# Exploring a nanobody against IbaG, replacement by replacement

The target is the acid stress protein IbaG from Gammaproteobacteria.

Target sequence: MLGFASPCSSQLRTIPRLSNAVVSVNGMGMQVELIEQRLLEHFPSSDVKVNGDGSHFDVRVVSAAFLDLRAVKRQQLVYAAVNDWIKDGSLHAINIKALTPDEAQP

Starting nanobody, numbered sequentially along the chain: QVQLVESGGGLVQAGGSLRLSCAASGSIGDIYVVGWYRQAPGKQRELVAAISSRGKTMYADSVKGRFTISRDNAKNTVYLQMNSLKPGDTAVYYCNLAEIGEYPVPDYWGQGTQVTVSS

Structure prediction before any mutation:
Amino acid sequence: MLGFASPCSSQLRTIPRLSNAVVSVNGMGMQVELIEQRLLEHFPSSDVKVNGDGSHFDVRVVSAAFLDLRAVKRQQLVYAAVNDWIKDGSLHAINIKALTPDEAQP
Amino acid sequence: QVQLVESGGGLVQAGGSLRLSCAASGSIGDIYVVGWYRQAPGKQRELVAAISSRGKTMYADSVKGRFTISRDNAKNTVYLQMNSLKPGDTAVYYCNLAEIGEYPVPDYWGQGTQVTVSS
Repeated sequence: MLGFASPCSSQLRTIPRLSNAVVSVNGMGMQVELIEQRLLEHFPSSDVKVNGDGSHFDVRVVSAAFLDLRAVKRQQLVYAAVNDWIKDGSLHAINIKALTPDEAQP
Repeated sequence: QVQLVESGGGLVQAGGSLRLSCAASGSIGDIYVVGWYRQAPGKQRELVAAISSRGKTMYADSVKGRFTISRDNAKNTVYLQMNSLKPGDTAVYYCNLAEIGEYPVPDYWGQGTQVTVSS
């Protein structure tokens, strides 16, 4: 089942020769940098920080676009940006903190 | 598609005031946020103030009490009133509009307007 099979992540310890200093989602498993880039493409005026171990990821998105939005809507917007990866199993678990810049100030 | 045009920048002495305008045109959805950002040379762009389509506002700590963001719905224009200006407020000021829908969250930027505060 999970973790077995498939060549999923474990079979691809070495990076393919396909010049992929750029990580490929299809064969390499989920990476922090891929999630960060996807979120910046979908929230261009945001500050994004992602931490994780390939299986569980903590995501912090700070954007003025969240002003006047309740937490559920913010969560929905962030999930929508990565939903394809959740559906195909590439992204297993994600915790989201979605804040406005004012809320993110210390 | 939305276009933003900023105006109102210029040179002003410390302690003075300026009012920036961001006029929006094109098809704008019902839910959006307009933000003013600034970028000084050698620094990263930072949010200064924002206002939602329903009128909720926020401000960076560095400008609270001195700057006021407001909007005029009839003119599709957002204003930034900048009072008690300091040399540290010198920057290019950019207007940004983010449309809030289901997904994605597209945004639009104006061209920027220079604000220079002399000692």

All structures and binding effects here are model predictions, and experiments could tell a different story.

## Candidate 1

Q: In the nanobody's CDR2, I51 grazes target L67 and R54 forms a salt bridge with target D68. In CDR3, E102 brushes target K73 and L77. What does I51P/R54Q/E102D do?

A: Predicted affinity is much lower, and the model cannot place the nanobody reliably. Proline may distort the start of CDR2, and glutamine gives up the charge pairing, but the effects cannot be separated. The starting design remains the parent.

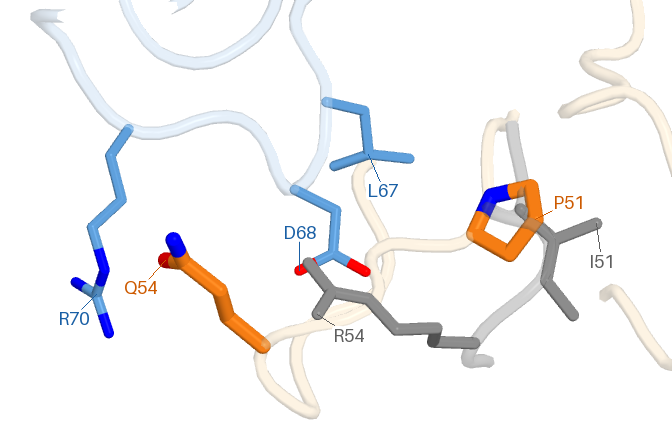
I51P and R54Q laid onto the parent's pose near target L67, D68 and R70, with old side chains gray, new ones orange and target residues blue. These views use one predicted model apiece and draw its polar contacts as dashes; the discussion ignores those that don't recur across predictions.

## Candidate 2

Q: Framework-adjacent Y59, at the end of CDR2, skims target D102 and Q105. Y103 in CDR3 hydrogen-bonds to target H42 and rests against H42, A80 and A81. How does Y59W/Y103M fare?

A: Predicted affinity is about the same, so the parent stays. W59 finds no lasting partner. M103 loses the hydrogen bond but covers the same target residues plus F43 and L77, suggesting that an aromatic ring is optional here.

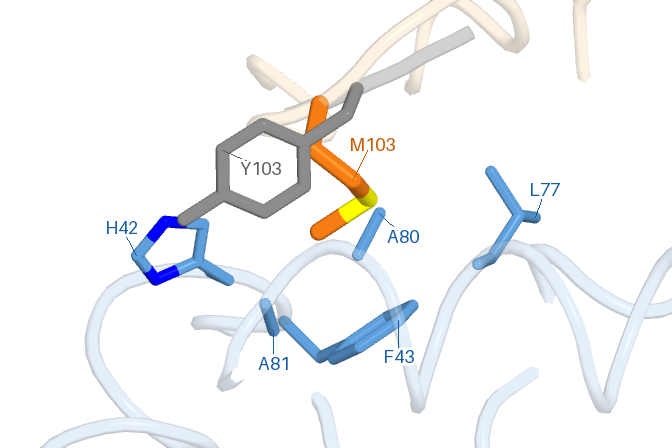
Y103M beside target H42, F43, L77, A80 and A81.

## Candidate 3

Q: In CDR3, I100 lies against target A65 and L69, while P106 has no regular target contact. Does the calculation favor I100Y/P106T?

A: The pair is disfavored and set aside. Y100 keeps both contacts and adds a hydrogen bond to the backbone of target L67, while T106 stays uninvolved. The contacts do not explain the decline; an extra hydrogen bond is no guarantee of improvement.

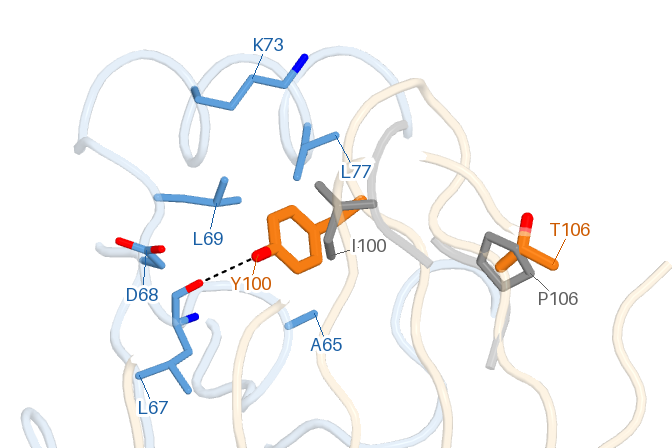
I100Y and P106T with target A65, L67, D68, L69, K73 and L77.

## Candidate 4

Q: S52 in CDR2 nestles against target L67 and D68 and hydrogen-bonds to D68. What follows from adding a methyl group through S52T?

A: The replacement is predicted to destabilize the complex severely and is dropped. T52 keeps serine's contacts, but elsewhere nanobody V33 leaves target L67, L47 leaves target P101, and G101 loses its backbone hydrogen bond to target K73. The branched side chain probably needs more room, shifting the whole nanobody.

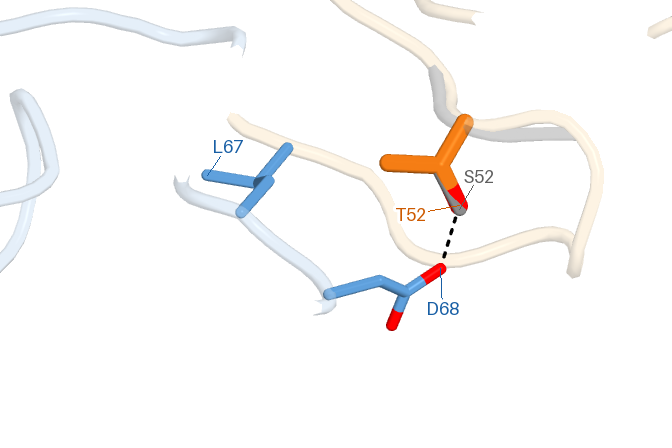
S52T near target L67 and D68, with the parent laid onto the new pose.

## Candidate 5

Q: The nanobody's Y103 still meets target H42, A80 and A81. What happens with Y103K alone?

A: The calculation is essentially indifferent, and the parent is retained. K103 makes no persistent target contact, and the links from nanobody G101 to target K73 and from V105 to target L77 disappear. Despite its contacts, tyrosine seems to contribute little, consistent with candidate 2.

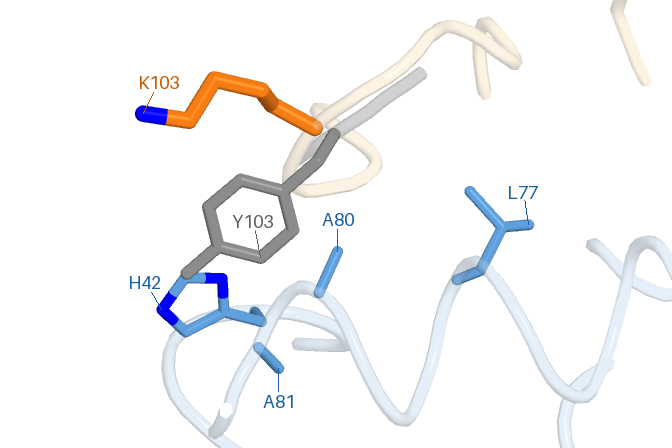
Y103K near target H42, L77, A80 and A81.

## Candidate 6

Q: V33 in CDR1 sits against target A65 and L67, A50 in CDR2 grazes target A64 and L67, and V105 in CDR3 meets target F43 and L77. Is V33L/A50L/V105Q more or less likely to bind?

A: It is far less likely to bind, by the model, which finds no dependable pose. The leucines may crowd the target's A64 to L67 stretch, while glutamine brings a polar group to a hydrophobic patch. Any of these could be responsible, and none is kept.

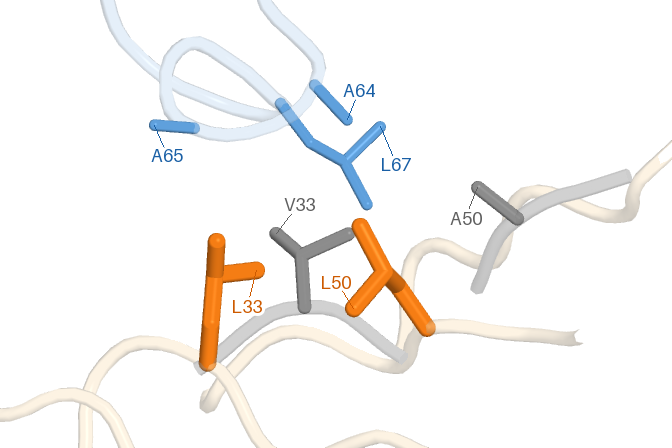
V33L and A50L beside target A64, A65 and L67.

## Candidate 7

Q: CDR2 neighbors A50 and I51 both lightly touch target L67, and A50 also brushes target A64. What comes of A50N/I51R?

A: The calculation strongly disfavors it, leaving the pose uncertain and the parent unchanged. Position 51 usually points into a nanobody's core, where arginine would fit poorly, and asparagine may be too large or polar at 50. Light target contact need not mean freedom to change.

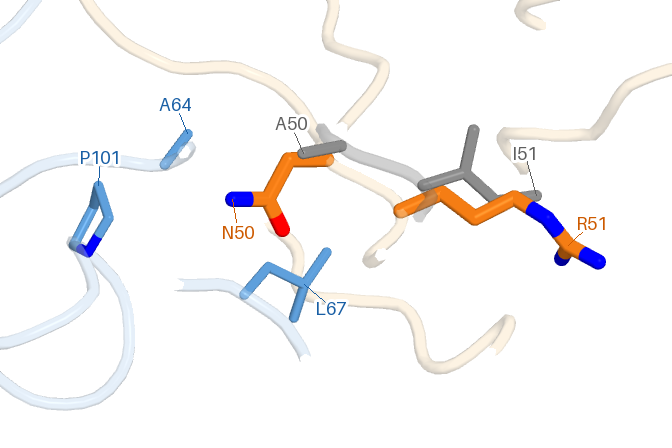
A50N and I51R laid onto the parent's pose near target A64, L67 and P101.

## Candidate 8

Q: Nanobody I51 borders target L67, S52 contacts target L67 and bonds to D68, and E102 skims target K73 and L77. How does I51W/S52M/E102M affect the prediction?

A: Predicted affinity falls sharply, with no convincing bound arrangement, so the candidate is discarded. Methionine at 52 lacks serine's hydroxyl and adds bulk where even threonine fared badly. That might suffice, although the other replacements could contribute.

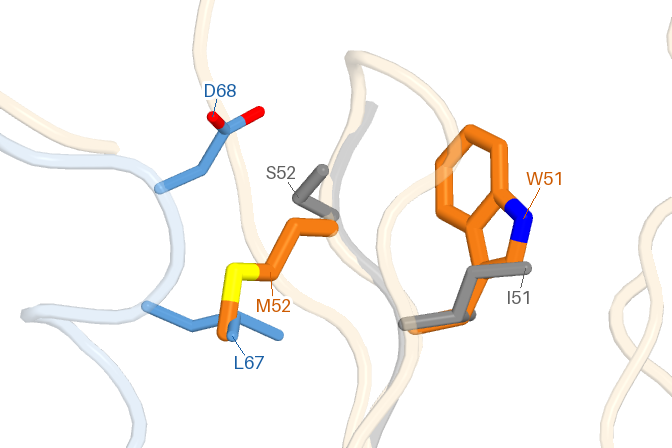
I51W and S52M laid onto the parent's pose near target L67 and D68.

## Candidate 9

Q: V33 in CDR1 meets the small hydrophobic surface of target A65 and L67. What does V33F do by itself?

A: It is predicted to destabilize the complex greatly, and no trustworthy pose emerges. Both side chains are hydrophobic, so the likely problem is that a ring cannot fit this space. Valine stays.

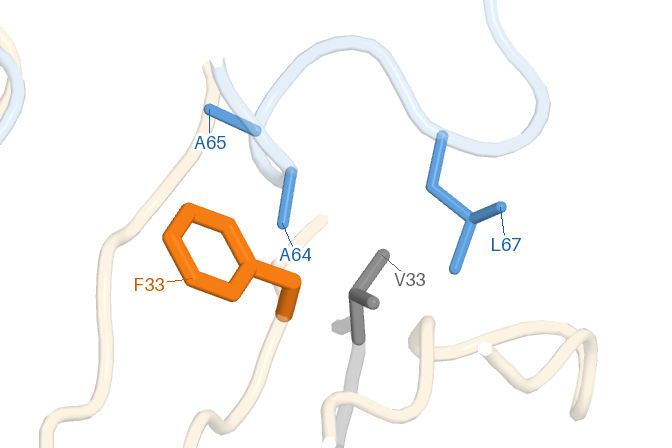
V33F beside target A64, A65 and L67.

## Candidate 10

Q: R54 in CDR2 pairs with the charge of target D68, and P104 in CDR3 just reaches target H42. What is the effect of R54S/P104L?

A: Predicted affinity is higher, and this becomes the parent. S54 hydrogen-bonds to target D68, so the salt bridge is dispensable here. L104 only brushes target H42 and L77. Nanobody E102 gains a backbone hydrogen bond to target K73, while Y103 draws away from target H42 and A81. Removing proline may let CDR3 resettle, but either replacement could supply the gain.

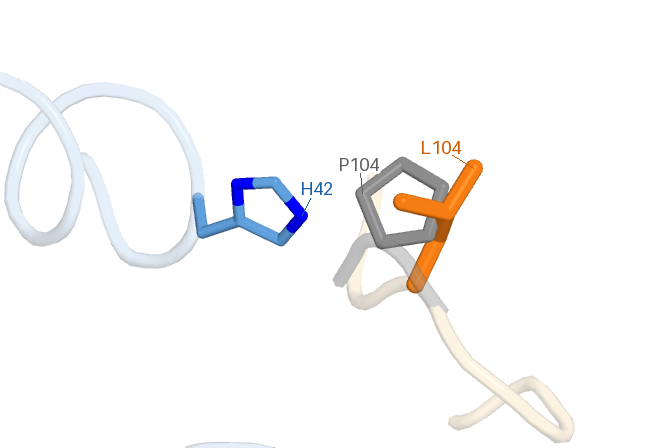
P104L near target H42.

## Candidate 11

Q: Nanobody V33 rests on target A65 and L67, and the new S54 bonds to target D68. Where does V33I/S54G leave the design?

A: Predicted affinity hardly moves, and candidate 10 remains the parent. I33 keeps valine's contacts, while G54 merely skims D68. Isoleucine branches near the backbone like valine, which may explain why it fits where phenylalanine does not. The hydroxyl at 54 appears nonessential.

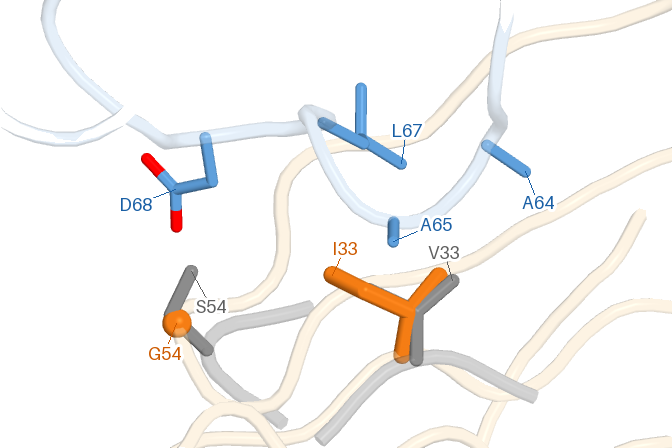
V33I and S54G with target A64, A65, L67 and D68.

## Candidate 12

Q: In CDR2, S52 touches target L67 and hydrogen-bonds to D68, while T57 grazes L67. How does the model judge S52G/T57G?

A: The candidate is less likely to bind and is not kept. G52 retains only faint contact and G57 none that lasts, although the backbones of nanobody S53 and S54 now bond to target D68. Losing serine's hydroxyl or making the loop more flexible could explain the cost.

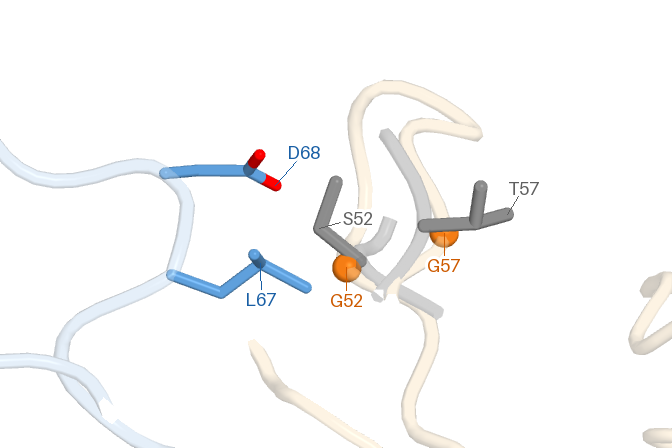
S52G and T57G near target L67 and D68.

## Candidate 13

Q: M58 in CDR2 lies against target L67, P101 and D102. Neither V34 in CDR1 nor P106 in CDR3 regularly touches the target. What does V34T/M58V/P106S bring?

A: It is predicted to stabilize the complex and becomes the parent. V58 keeps methionine's partners, while T34 and S106 remain out of contact. Nanobody Y37 gains a hydrogen bond to the backbone of target S45, and the S54 backbone bonds to target D68, though some packing around the target's A64 to D68 stretch is lost. A subtle repositioning may help, but no single replacement can be credited.

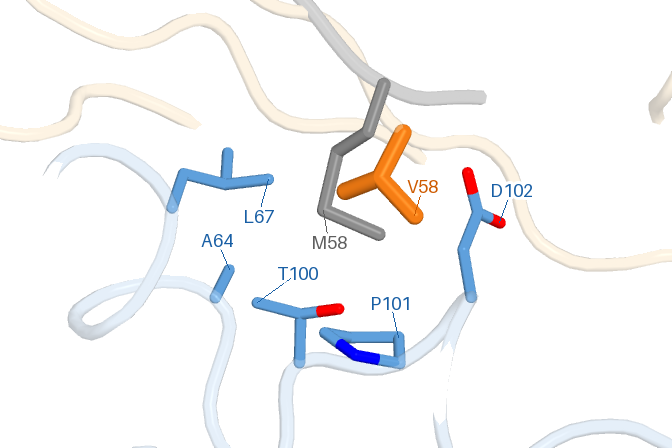
M58V beside target A64, L67, T100, P101 and D102.

## Candidate 14

Q: Nanobody V33 now meets target A64, A65 and L67, with A50 lightly touching A64 and L67. What happens with V33T/A50K?

A: Predicted affinity is far lower, so candidate 13 stays. T33 holds only target L67, K50 presses against target A64, and nanobody D107 loses its hydrogen bond to target S45. A hydroxyl and a long, charged side chain probably suit this tight, nonpolar patch poorly, though their shares are unknown.

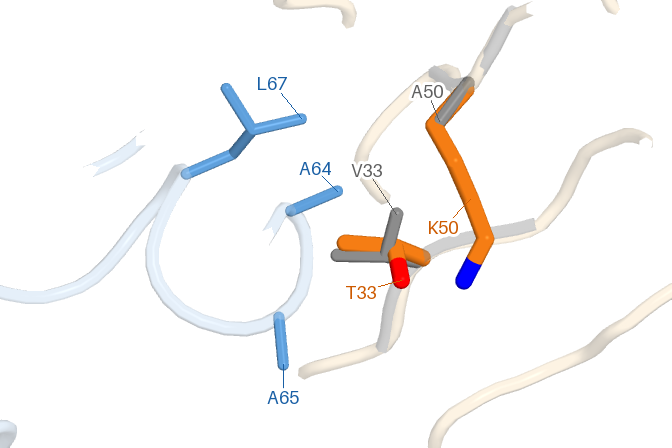
V33T and A50K near target A64, A65 and L67, with the parent laid onto the new pose.

## Candidate 15

Q: I31 in CDR1 makes glancing contact with target L69. Does I31V matter?

A: The calculation sees little difference, and the parent is unchanged. V31 touches L69 just as lightly, so the missing carbon apparently does little at this edge of the interface.

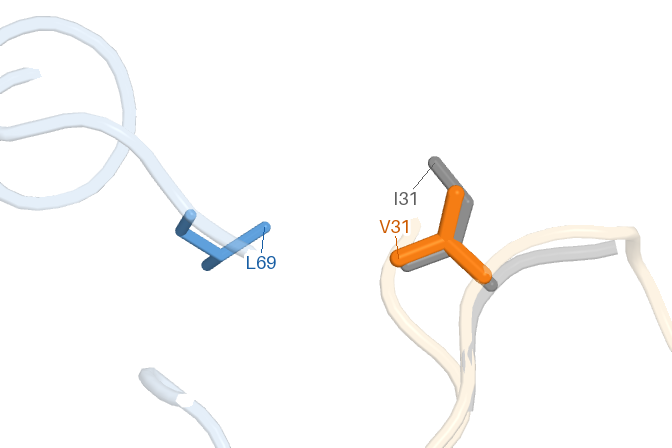
I31V near target L69.

## Candidate 16

Q: D107 in CDR3 leans on target P44 and hydrogen-bonds to S45, both in a loop. What does D107Y do?

A: The calculation favors it, making it the new parent. Y107 lies against target F43 and P44. The hydrogen bonds from nanobody positions 107 and 37 to target S45 disappear, and V105 leaves target F43. Setting an aromatic ring against phenylalanine and proline probably repays those losses, and this time the gain belongs to one replacement.

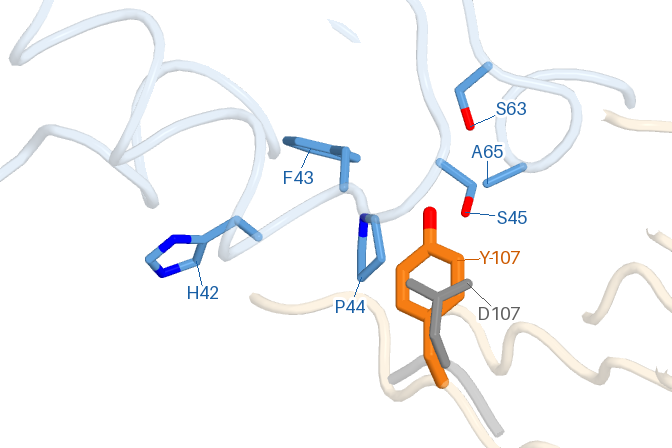
D107Y with target H42, F43, P44, S45, S63 and A65.

## Candidate 17

Q: V105 in CDR3 now rests only on target L77. How does V105F compare?

A: It is predicted to destabilize the complex, so valine stays. F105 reaches target F43, A65, F66, L69 and L77, while nanobody I100 loses target A65. The ring may displace its neighbor or strain the loop; touching more of the target does not ensure a better fit.

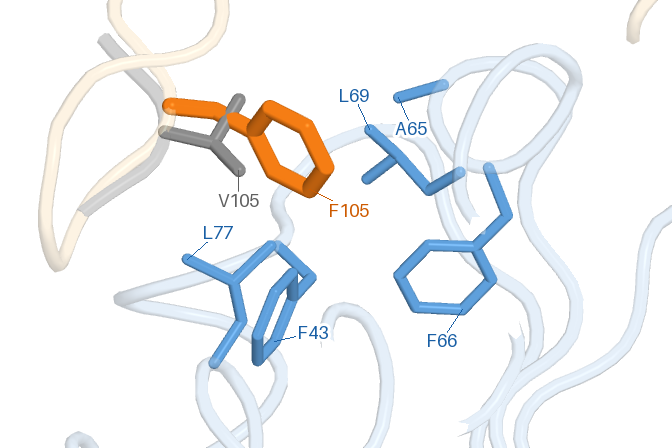
V105F among target F43, A65, F66, L69 and L77.

## Candidate 18

Q: Nanobody V33 covers target A64, A65 and L67, S52 touches target L67 and bonds to D68, and the E102 backbone bonds to target K73. What results from V33N/S52N/E102Q?

A: Predicted affinity is lower, and the parent stands. N33 trades its nonpolar contacts for a hydrogen bond to the backbone of target A64. N52 and Q102 keep their predecessors' contacts, but nanobody S53 and the S54 backbone lose hydrogen bonds to target D68, as does K56 to the backbone of target L67. Lost packing and a disturbed CDR2 are both plausible causes.

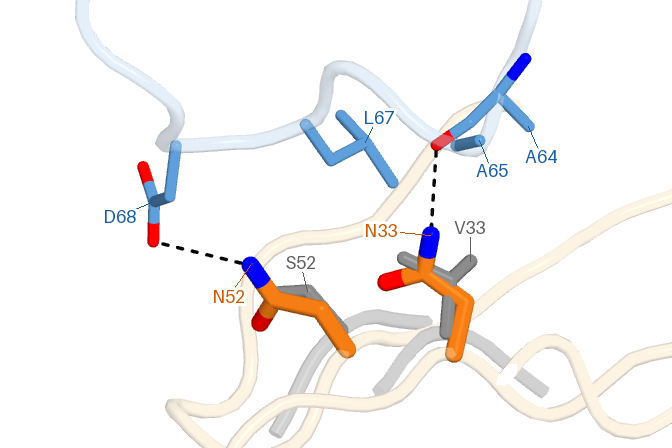
V33N and S52N near target A64, A65, L67 and D68.

## The resulting design

Candidate 16 is the best overall, carrying V34T/R54S/M58V/P104L/P106S/D107Y. Its predicted affinity is much higher than the starting design's, and the model is confident in its interface.

Final nanobody: QVQLVESGGGLVQAGGSLRLSCAASGSIGDIYVTGWYRQAPGKQRELVAAISSSGKTVYADSVKGRFTISRDNAKNTVYLQMNSLKPGDTAVYYCNLAEIGEYLVSYYWGQGTQVTVSS

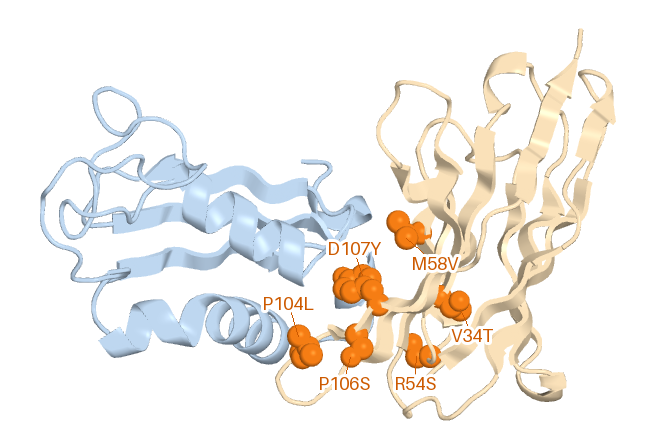
The final complex, with the target pale blue, the nanobody pale orange and side chains that differ from the start as orange spheres.

## What IbaG wants from a binder

The predictions favor compact hydrophobic side chains around the target's helical A64, A65 and L67. Valine suits nanobody position 33, isoleucine appears tolerated, and phenylalanine is strongly disfavored. V58 covers target L67 and P101. A50 and I51 are best left alone: every candidate changing either fared much worse, though always alongside other replacements.

At target D68, the calculation favors small hydrogen-bonding residues, supplied by nanobody S52, S53 and S54. Position 52 seems the most exacting, since even threonine is costly, whereas 54 needs no positive charge.

In CDR3, the favored arrangement sets I100 against target A65 and L69, V105 against target L77, and the aromatic Y107 against target F43 and P44. The backbones of nanobody G101 and E102 bond to target K73, while position 103 is forgiving.

Overall, the predictions argue against extra bulk at nanobody positions 33, 52 and 105 beyond a close match in shape, against polar groups facing the target's A64 to L67 patch, and against judging a replacement by its added contacts alone.